Designing a minibinder against restriction endonuclease subunit S

The target is a bacterial restriction endonuclease subunit S, with this sequence: MPEHWAIPALKFLLSTPITDGPHETPVPAEPQDGIVFISAEAVSSGRINFSKAWGYISRADHKRYSRKYKPQQGDIYMVKSGATTGITAMVEDNREFNIWSPLAAIRANSETAPKFLLYALRSTEFQAGVALNWSYGTQQNIGMNVLENLPLPIPPYKEQATIAATLERETARIDALIGKAEQSITLLKERRSAFITAAVTGQIDLRGKQ

Its site consists mostly of loops, beside a short strand bearing a tryptophan. A 72-residue minibinder meets it with two helices, and starts from this sequence: MKLTKKQQKLMNGLLEEHKEEVKKQIEEKGKYDKKNVYEFAKYFIRRKLGIKDEEFVEELADQYMENFKDLQ

Predicted structure:
Amino acid sequence: MPEHWAIPALKFLLSTPITDGPHETPVPAEPQDGIVFISAEAVSSGRINFSKAWGYISRADHKRYSRKYKPQQGDIYMVKSGATTGITAMVEDNREFNIWSPLAAIRANSETAPKFLLYALRSTEFQAGVALNWSYGTQQNIGMNVLENLPLPIPPYKEQATIAATLERETARIDALIGKAEQSITLLKERRSAFITAAVTGQIDLRGKQ
Amino acid sequence: MKLTKKQQKLMNGLLEEHKEEVKKQIEEKGKYDKKNVYEFAKYFIRRKLGIKDEEFVEELADQYMENFKDLQ
Repeated sequence: MPEHWAIPALKFLLSTPITDGPHETPVPAEPQDGIVFISAEAVSSGRINFSKAWGYISRADHKRYSRKYKPQQGDIYMVKSGATTGITAMVEDNREFNIWSPLAAIRANSETAPKFLLYALRSTEFQAGVALNWSYGTQQNIGMNVLENLPLPIPPYKEQATIAATLERETARIDALIGKAEQSITLLKERRSAFITAAVTGQIDLRGKQ
Repeated sequence: MKLTKKQQKLMNGLLEEHKEEVKKQIEEKGKYDKKNVYEFAKYFIRRKLGIKDEEFVEELADQYMENFKDLQ
């Protein structure tokens, strides 16, 4: 680690204490009348997938919940309980929604670049700290106070922005390559299956092909 | 009737999150809204699992609610 980097506790990089969604069951609503409400499943891929929301909540509940926490572009969610504890995703736009209690909301302060913070929280070192500090009951859990006190390395703000921009660009390139490779694997598996099926149902004749 | 593997996974996922949320309500307030938990379960079964048979919806919601009786 470079000498000019600091290793503060996470809480010193935030504009507000870590908070979560409401600790109650919201009143459900129909999509046209309500606000989309997400939990751990919607963020388990590392991005917010609103199609995986548990449902919709009433606008009245959304307004009331928003007194505690209102989603803001640049916010980072971390799963703090369940099988996907530690997984992170960022709020990428200004759409209206809210979150349930398994999601910890992490908001960078003015001296911390949100994209840098996202990647720092995903680092092997930080995630090892999360795992070492899990509570176990029914599921894996990490408390928000424990999370706030975990250390992470941080450079001066200008270096954060440069590093984050480079990471964003290079990981997007790598992810695109991974996506193409996964498509190719899927297609090859389909061809393998079709060939086997054709041969064992007599659709093709493999006798004499050695 | 029985759930598909995908439906069961979705149901279990909701149940595990909901139990933790209810445990927090009991710790903080000494109680939780059982009626609202039941209505939310039926909503989820109808909307996310796509189940249209109301007798089956109610059967699943009743089974769902059994998971909360030991959270005292």

Every structure and binding outcome here is a computed prediction, not an assay result. Target residues are always labelled as such; all others belong to the binder. Each mutant is made from the best design so far, called the working design, and its changes carry forward only where stated.

Mutant 1. Problem: E17 hydrogen-bonds to target S39 and W54, V37 grazes target T25, F40 rests on target T25 and P28, and F44 on target W54. Is E17D+V37W+F40W+F44D predicted to bind worse than the starting design? Solution: Yes, far worse, with no reliable bound arrangement. Shortening E17 or putting a charge against the target's tryptophan could be responsible, but the changes cannot be separated.

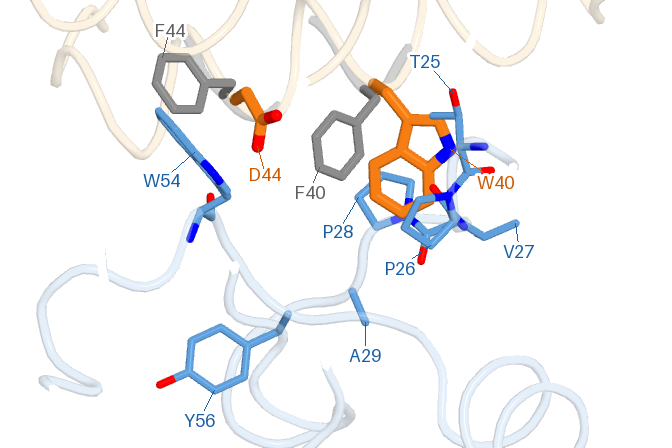
F40W+F44D overlaid on the earlier pose near target T25, P28 and W54, with old side chains gray, new ones orange and target residues blue. Only one of the repeated predictions is pictured each time, with dashes for its possible hydrogen bonds; the discussion ignores those that don't recur across predictions.

Mutant 2. Problem: K24 has no stable contact, while K48 lies against target W54 and hydrogen-bonds to the backbone of target A53. Which is predicted to bind more strongly, K24Q+K48I or the working design? Solution: The working design, by far. The mutant cannot be placed with confidence. Branched isoleucine lacks lysine's reach and hydrogen-bond donor, which may explain the loss.

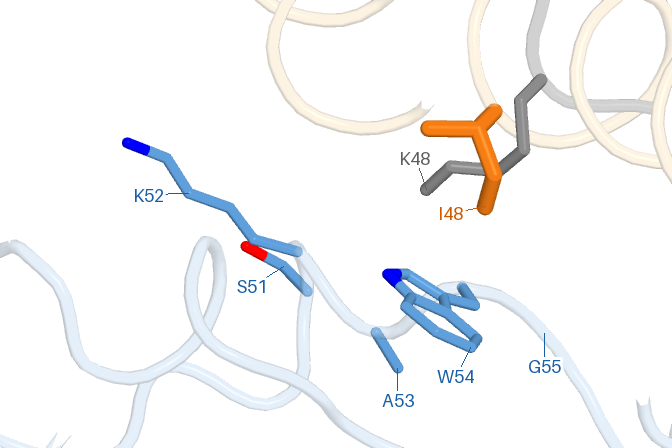
K48I beside target K52, A53 and W54.

Mutant 3. Problem: Q25 touches target H23 and E24, and K48 meets target A53 and W54. Would Q25E+K48R make the binder better? Solution: Probably, yes: predicted binding improves greatly, and both changes are kept. R48 preserves the backbone bond and adds a salt bridge to target E41, while K24 gains a hydrogen bond to target S101. E25 sits near the like charge of target E24, so arginine seems the likelier contributor, though neither change is tested alone.

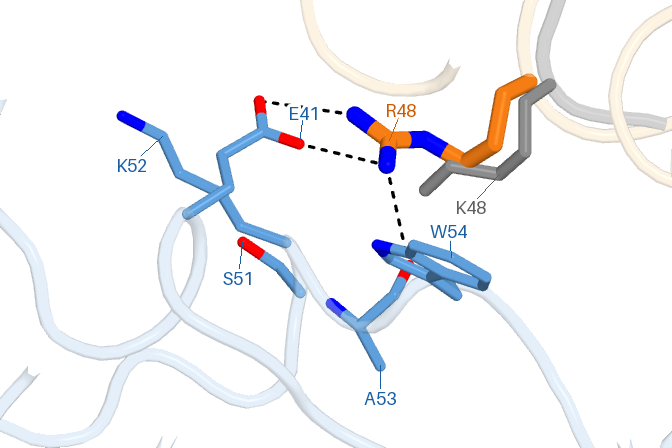
K48R with target E41, A53 and W54.

Mutant 4. Problem: E16 hydrogen-bonds to target Q139. K24 bonds to target S101, touches target H23 and lies near target K80. Is E16S+K24N expected to bind worse than the working design? Solution: No, they are comparable. S16 keeps its hydrogen bond, while N24 has no lasting contact. Relief of repulsion between the two lysines may offset the lost bond.

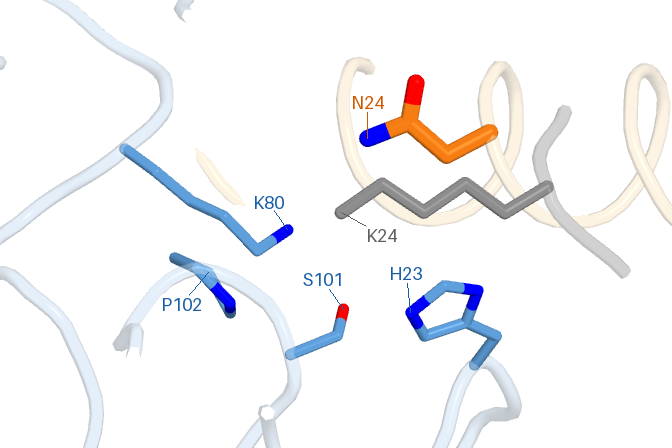
K24N near target H23, K80 and S101.

Mutant 5. Problem: E17 hydrogen-bonds to target S39, W54 and the A40 backbone, and R48 engages target E41 and A53. How does E17Y+R48T rank against the working design? Solution: Its predicted binding is far weaker, and no trustworthy pose emerges. Tyrosine may be too bulky for glutamate's place, and threonine is short and uncharged, so both polar attachments are plausibly lost.

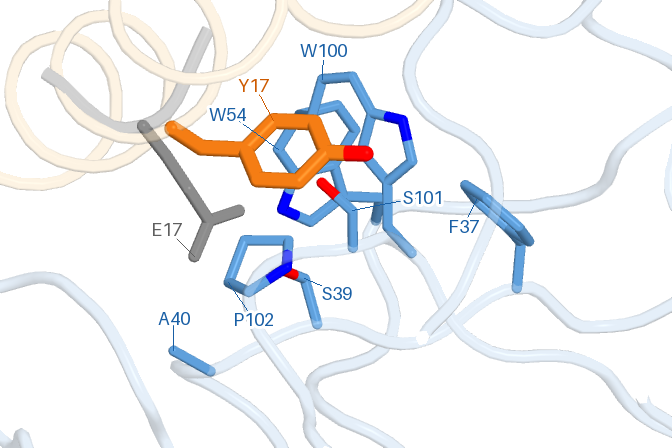
E17Y overlaid on the earlier pose near target S39, A40 and W54.

Mutant 6. Problem: V37 only brushes target T25, whereas R48 pairs with target E41 and bonds to target A53. Would V37I+R48D improve the binder? Solution: Probably not; modelled binding is far worse. The binder adopts a different pose, with D48 hydrogen-bonding to target S81 and Y136 and I37 making no steady contact. Repulsion between aspartate and target E41 may disfavor the original arrangement.

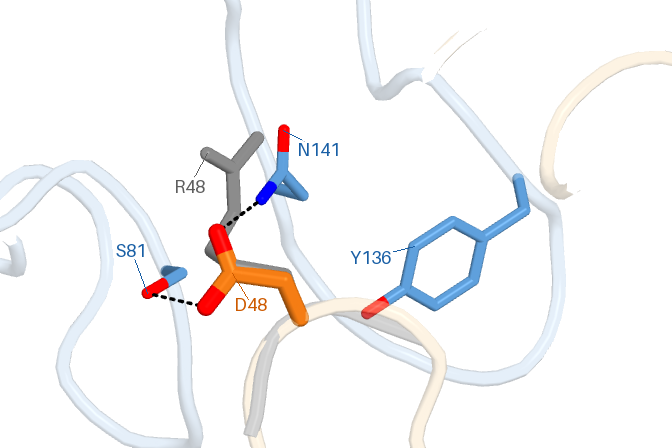
R48D near target S81, Y136 and N141, with the old binder overlaid on the new pose.

Mutant 7. Problem: E21 contacts target W100, S101 and P102; E25 touches target E24; F40 covers target T25, P26, P28 and W54; and R47 follows target W54 to Y56. Is E21T+E25T+F40W+R47L predicted to bind worse than the working design? Solution: No, they look equivalent. T21 retains a hydrogen bond to target S101, T25 bonds to the target H23 backbone, W40 covers more surface, and L47 meets target P31 and Y56. Losing the K24 hydrogen bond and R48 salt bridge may cancel any gain.

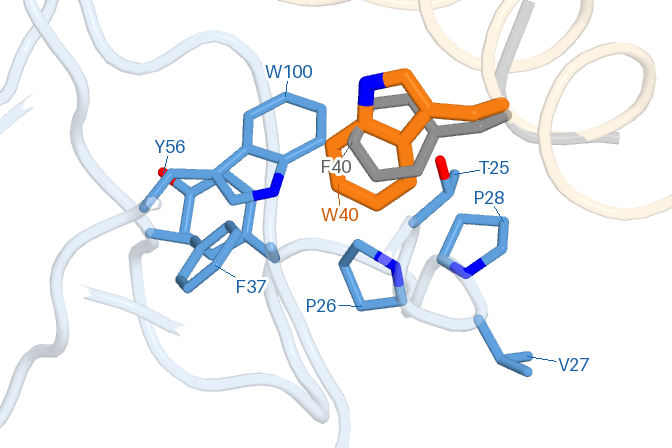
F40W with target T25, P26, V27 and P28.

Mutant 8. Problem: L14, on the first helix, leans on target W54. Which is predicted to bind more strongly, L14K or the working design? Solution: The mutant appears stronger and becomes the working design. K14 only skims target E41 and W54, and some contacts elsewhere disappear, so direct contacts do not explain the gain. Longer-range attraction to target E41 is one possibility.

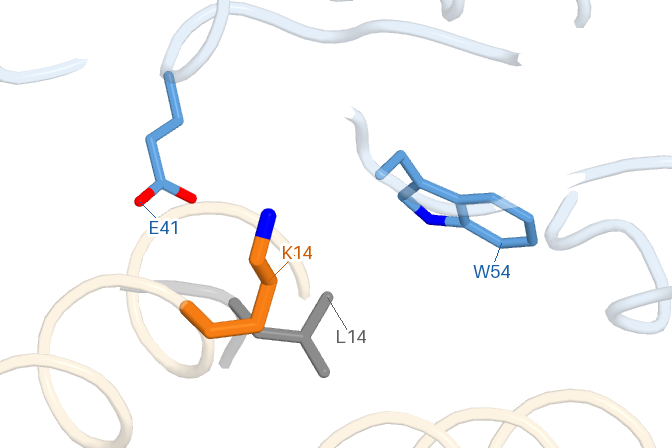
L14K beside target E41 and W54.

Mutant 9. Problem: E17 bonds to target S39 and A40, E25 touches target E24, E28 bonds to target H23, and E39 grazes target P28. Would E17H+E25K+E28R+E39F make the binder better? Solution: Probably not; predicted binding is far worse, and the pose is uncertain. Disrupted hydrogen bonds at positions 17 and 28 are plausible causes, as is the large shift in charge.

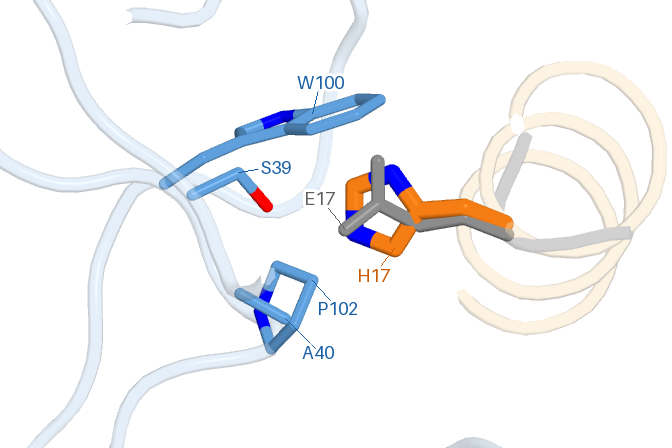
E17H overlaid on the earlier pose near target S39, A40, W100 and P102.

Mutant 10. Problem: E21 lies along target W100 to P102, hydrogen-bonding to target S101, and E25 touches target E24. Is E21L+E25D expected to bind worse than the working design? Solution: Yes, worse. Both new residues keep their packing and also reach target H23, but leucine cannot form the hydrogen bond, and K24 loses its own bond to target S101. That serine may need a polar partner, although D25 could also contribute.

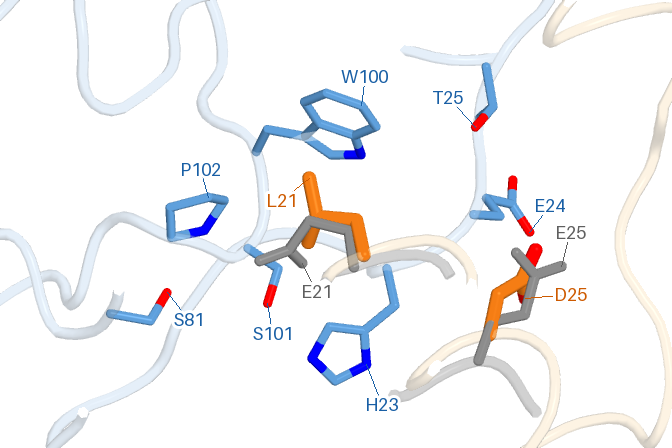
E21L+E25D with target H23, E24, W100 and S101.

Mutant 11. Problem: K14 skims target E41 and W54, H18 bonds to target T25, E21 bonds to target S101, and F40 rests on target P28 and W54. How does K14R+H18N+E21R+F40D rank against the working design? Solution: The working design is predicted to bind far more strongly. The mutant has no dependable pose. Aspartate probably suits the nonpolar rings around position 40 poorly, though the other changes may matter too.

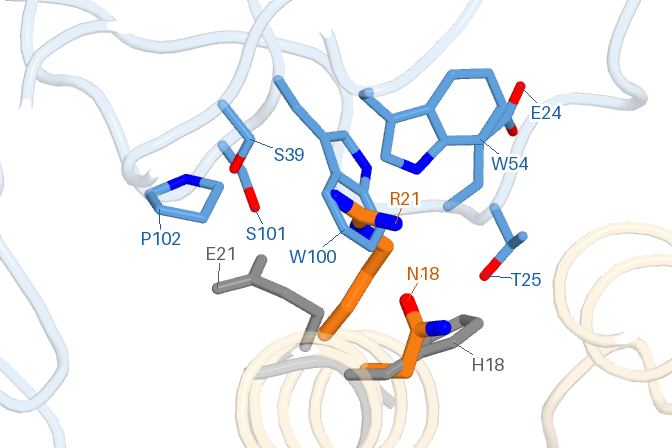
H18N+E21R overlaid on the earlier pose near target T25, W100 and S101.

Mutant 12. Problem: E17 bonds to target S39 and A40, E20 brushes target Q139, E28 bonds to target H23, and F40 touches target P28 and W54. Would E17D+E20H+E28Y+F40I improve the binder? Solution: Probably not; computed binding is far worse, with no convincing placement. Aspartate keeps the charge at position 17 but may fall short of its partners, while isoleucine removes an aromatic face.

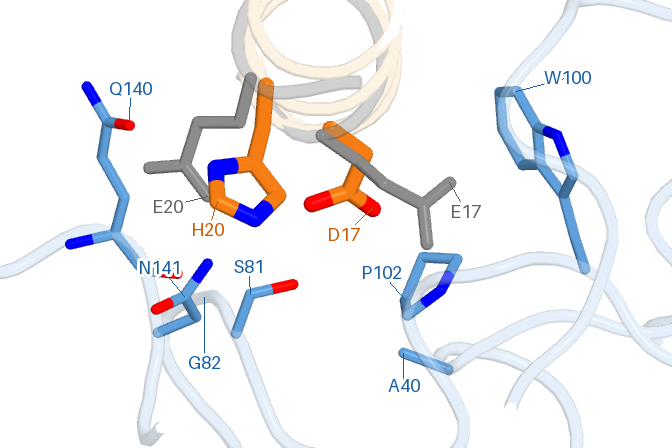
E17D+E20H overlaid on the earlier pose near target A40, S81, W100 and P102.

Mutant 13. Problem: M11, on the first helix, makes no consistent contact with the target. Is M11W predicted to bind worse than the working design? Solution: No, they are comparable. W11 finds no partner either, presumably because this position lies outside the interface.

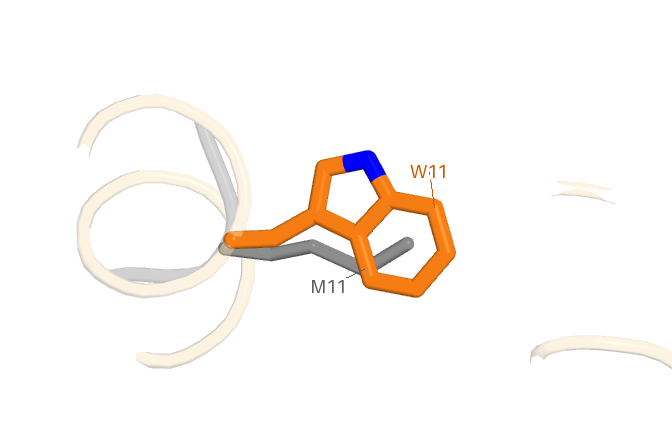
M11W, with no target residue near enough to draw.

Mutant 14. Problem: Y43 sits against target P28 and G55, and R47 now forms a salt bridge with target E30. Which is predicted to bind more strongly, Y43F+R47S or the working design? Solution: The working design. F43 touches target G55 and Y56, S47 loses contact, and R48 gives up its bond to target A53. Together the changes may loosen this end of the second helix.

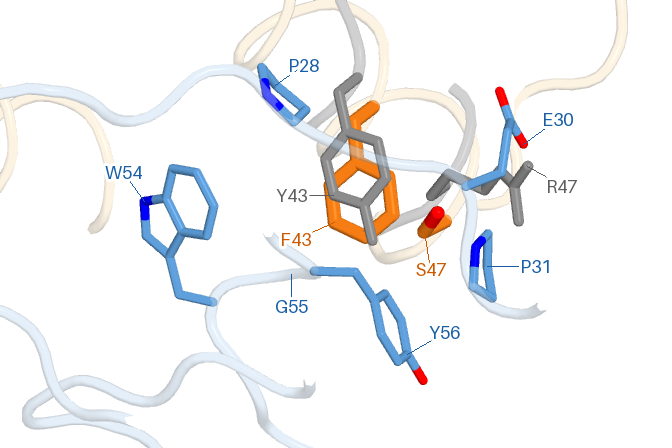
Y43F+R47S near target P28, E30, G55 and Y56.

Mutant 15. Problem: E20 grazes target Q139, loop residue D33 has no stable contact, F40 meets target P28 and W54, and R47 pairs with target E30. Would E20N+D33S+F40Y+R47H make the binder better? Solution: Probably, yes: predicted binding improves, and all four changes are kept. Y40 retains the ring contacts and adds a hydrogen bond to the target W54 backbone, while N20 settles against target Q139. S33 stays out of contact and H47 only brushes target E30. The new contacts may outweigh the lost salt bridge, but no single change can be credited.

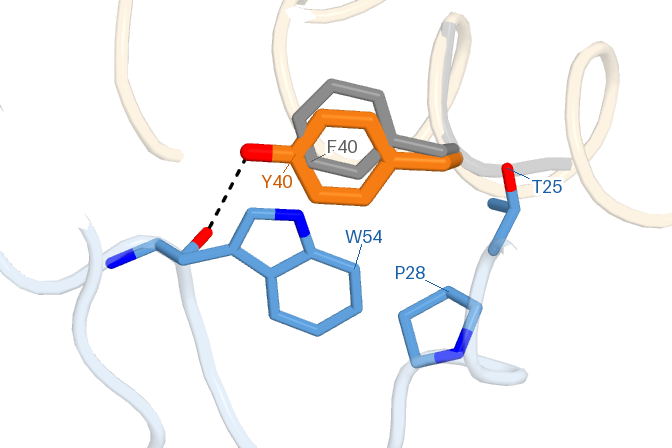
F40Y with target T25, P28 and W54.

Mutant 16. Problem: E17 bonds to target S39 and rests on target W100 and P102, while V37 grazes target T25. Is E17Y+V37I expected to bind worse than the working design? Solution: Yes, far worse. Y17 trades those contacts for one with target A40, and the K24 bond to target S101 and the R48 salt bridge disappear, despite new polar contacts elsewhere. I37 behaves much like valine, making the bulky tyrosine the likelier cause.

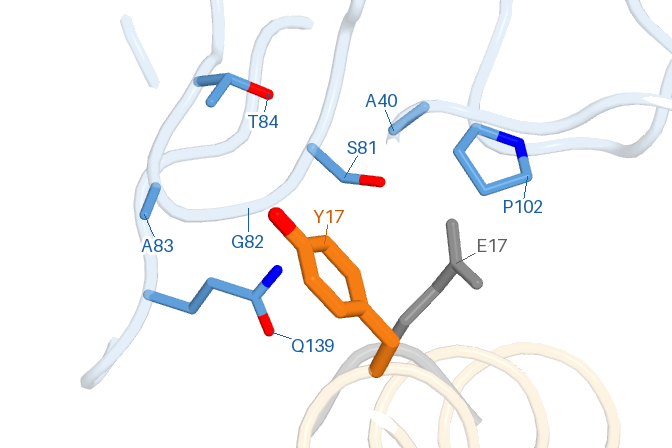
E17Y near target A40, S81 and P102.

The best design overall carries L14K+E20N+Q25E+D33S+F40Y+R47H+K48R and is predicted to bind far better than the start. Its sequence is: MKLTKKQQKLMNGKLEEHKNEVKKEIEEKGKYSKKNVYEYAKYFIRHRLGIKDEEFVEELADQYMENFKDLQ

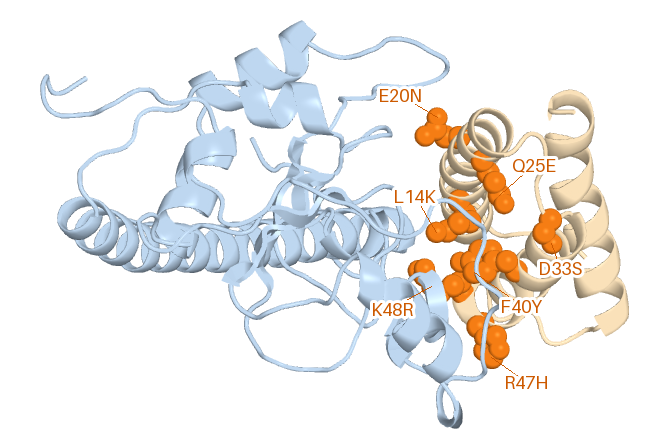
The final complex, with the target pale blue, the binder pale orange and side chains that differ from the start as orange spheres.

On the first helix, the predictions favor polar side chains that both pack and hydrogen-bond: E17 at target S39, H18 at target T25, E21 at target S101 and E28 at target H23. K29 adds a salt bridge to target E24. Threonine appears tolerable at position 21, and lysine is preferred to leucine at 14, the only improvement traced to a single change.

On the second helix, they favor aromatic rings at 40 and 43 against target P28 and the strand bearing target W54, with tyrosine at 40 adding a backbone hydrogen bond. Position 48 appears to need a long, positive side chain, preferably arginine, near target E41.

The predictions argue against replacing E17, putting a short or acidic residue at 48, or removing the ring at 40. Every mutant doing so has far weaker predicted binding, although each also carries other changes.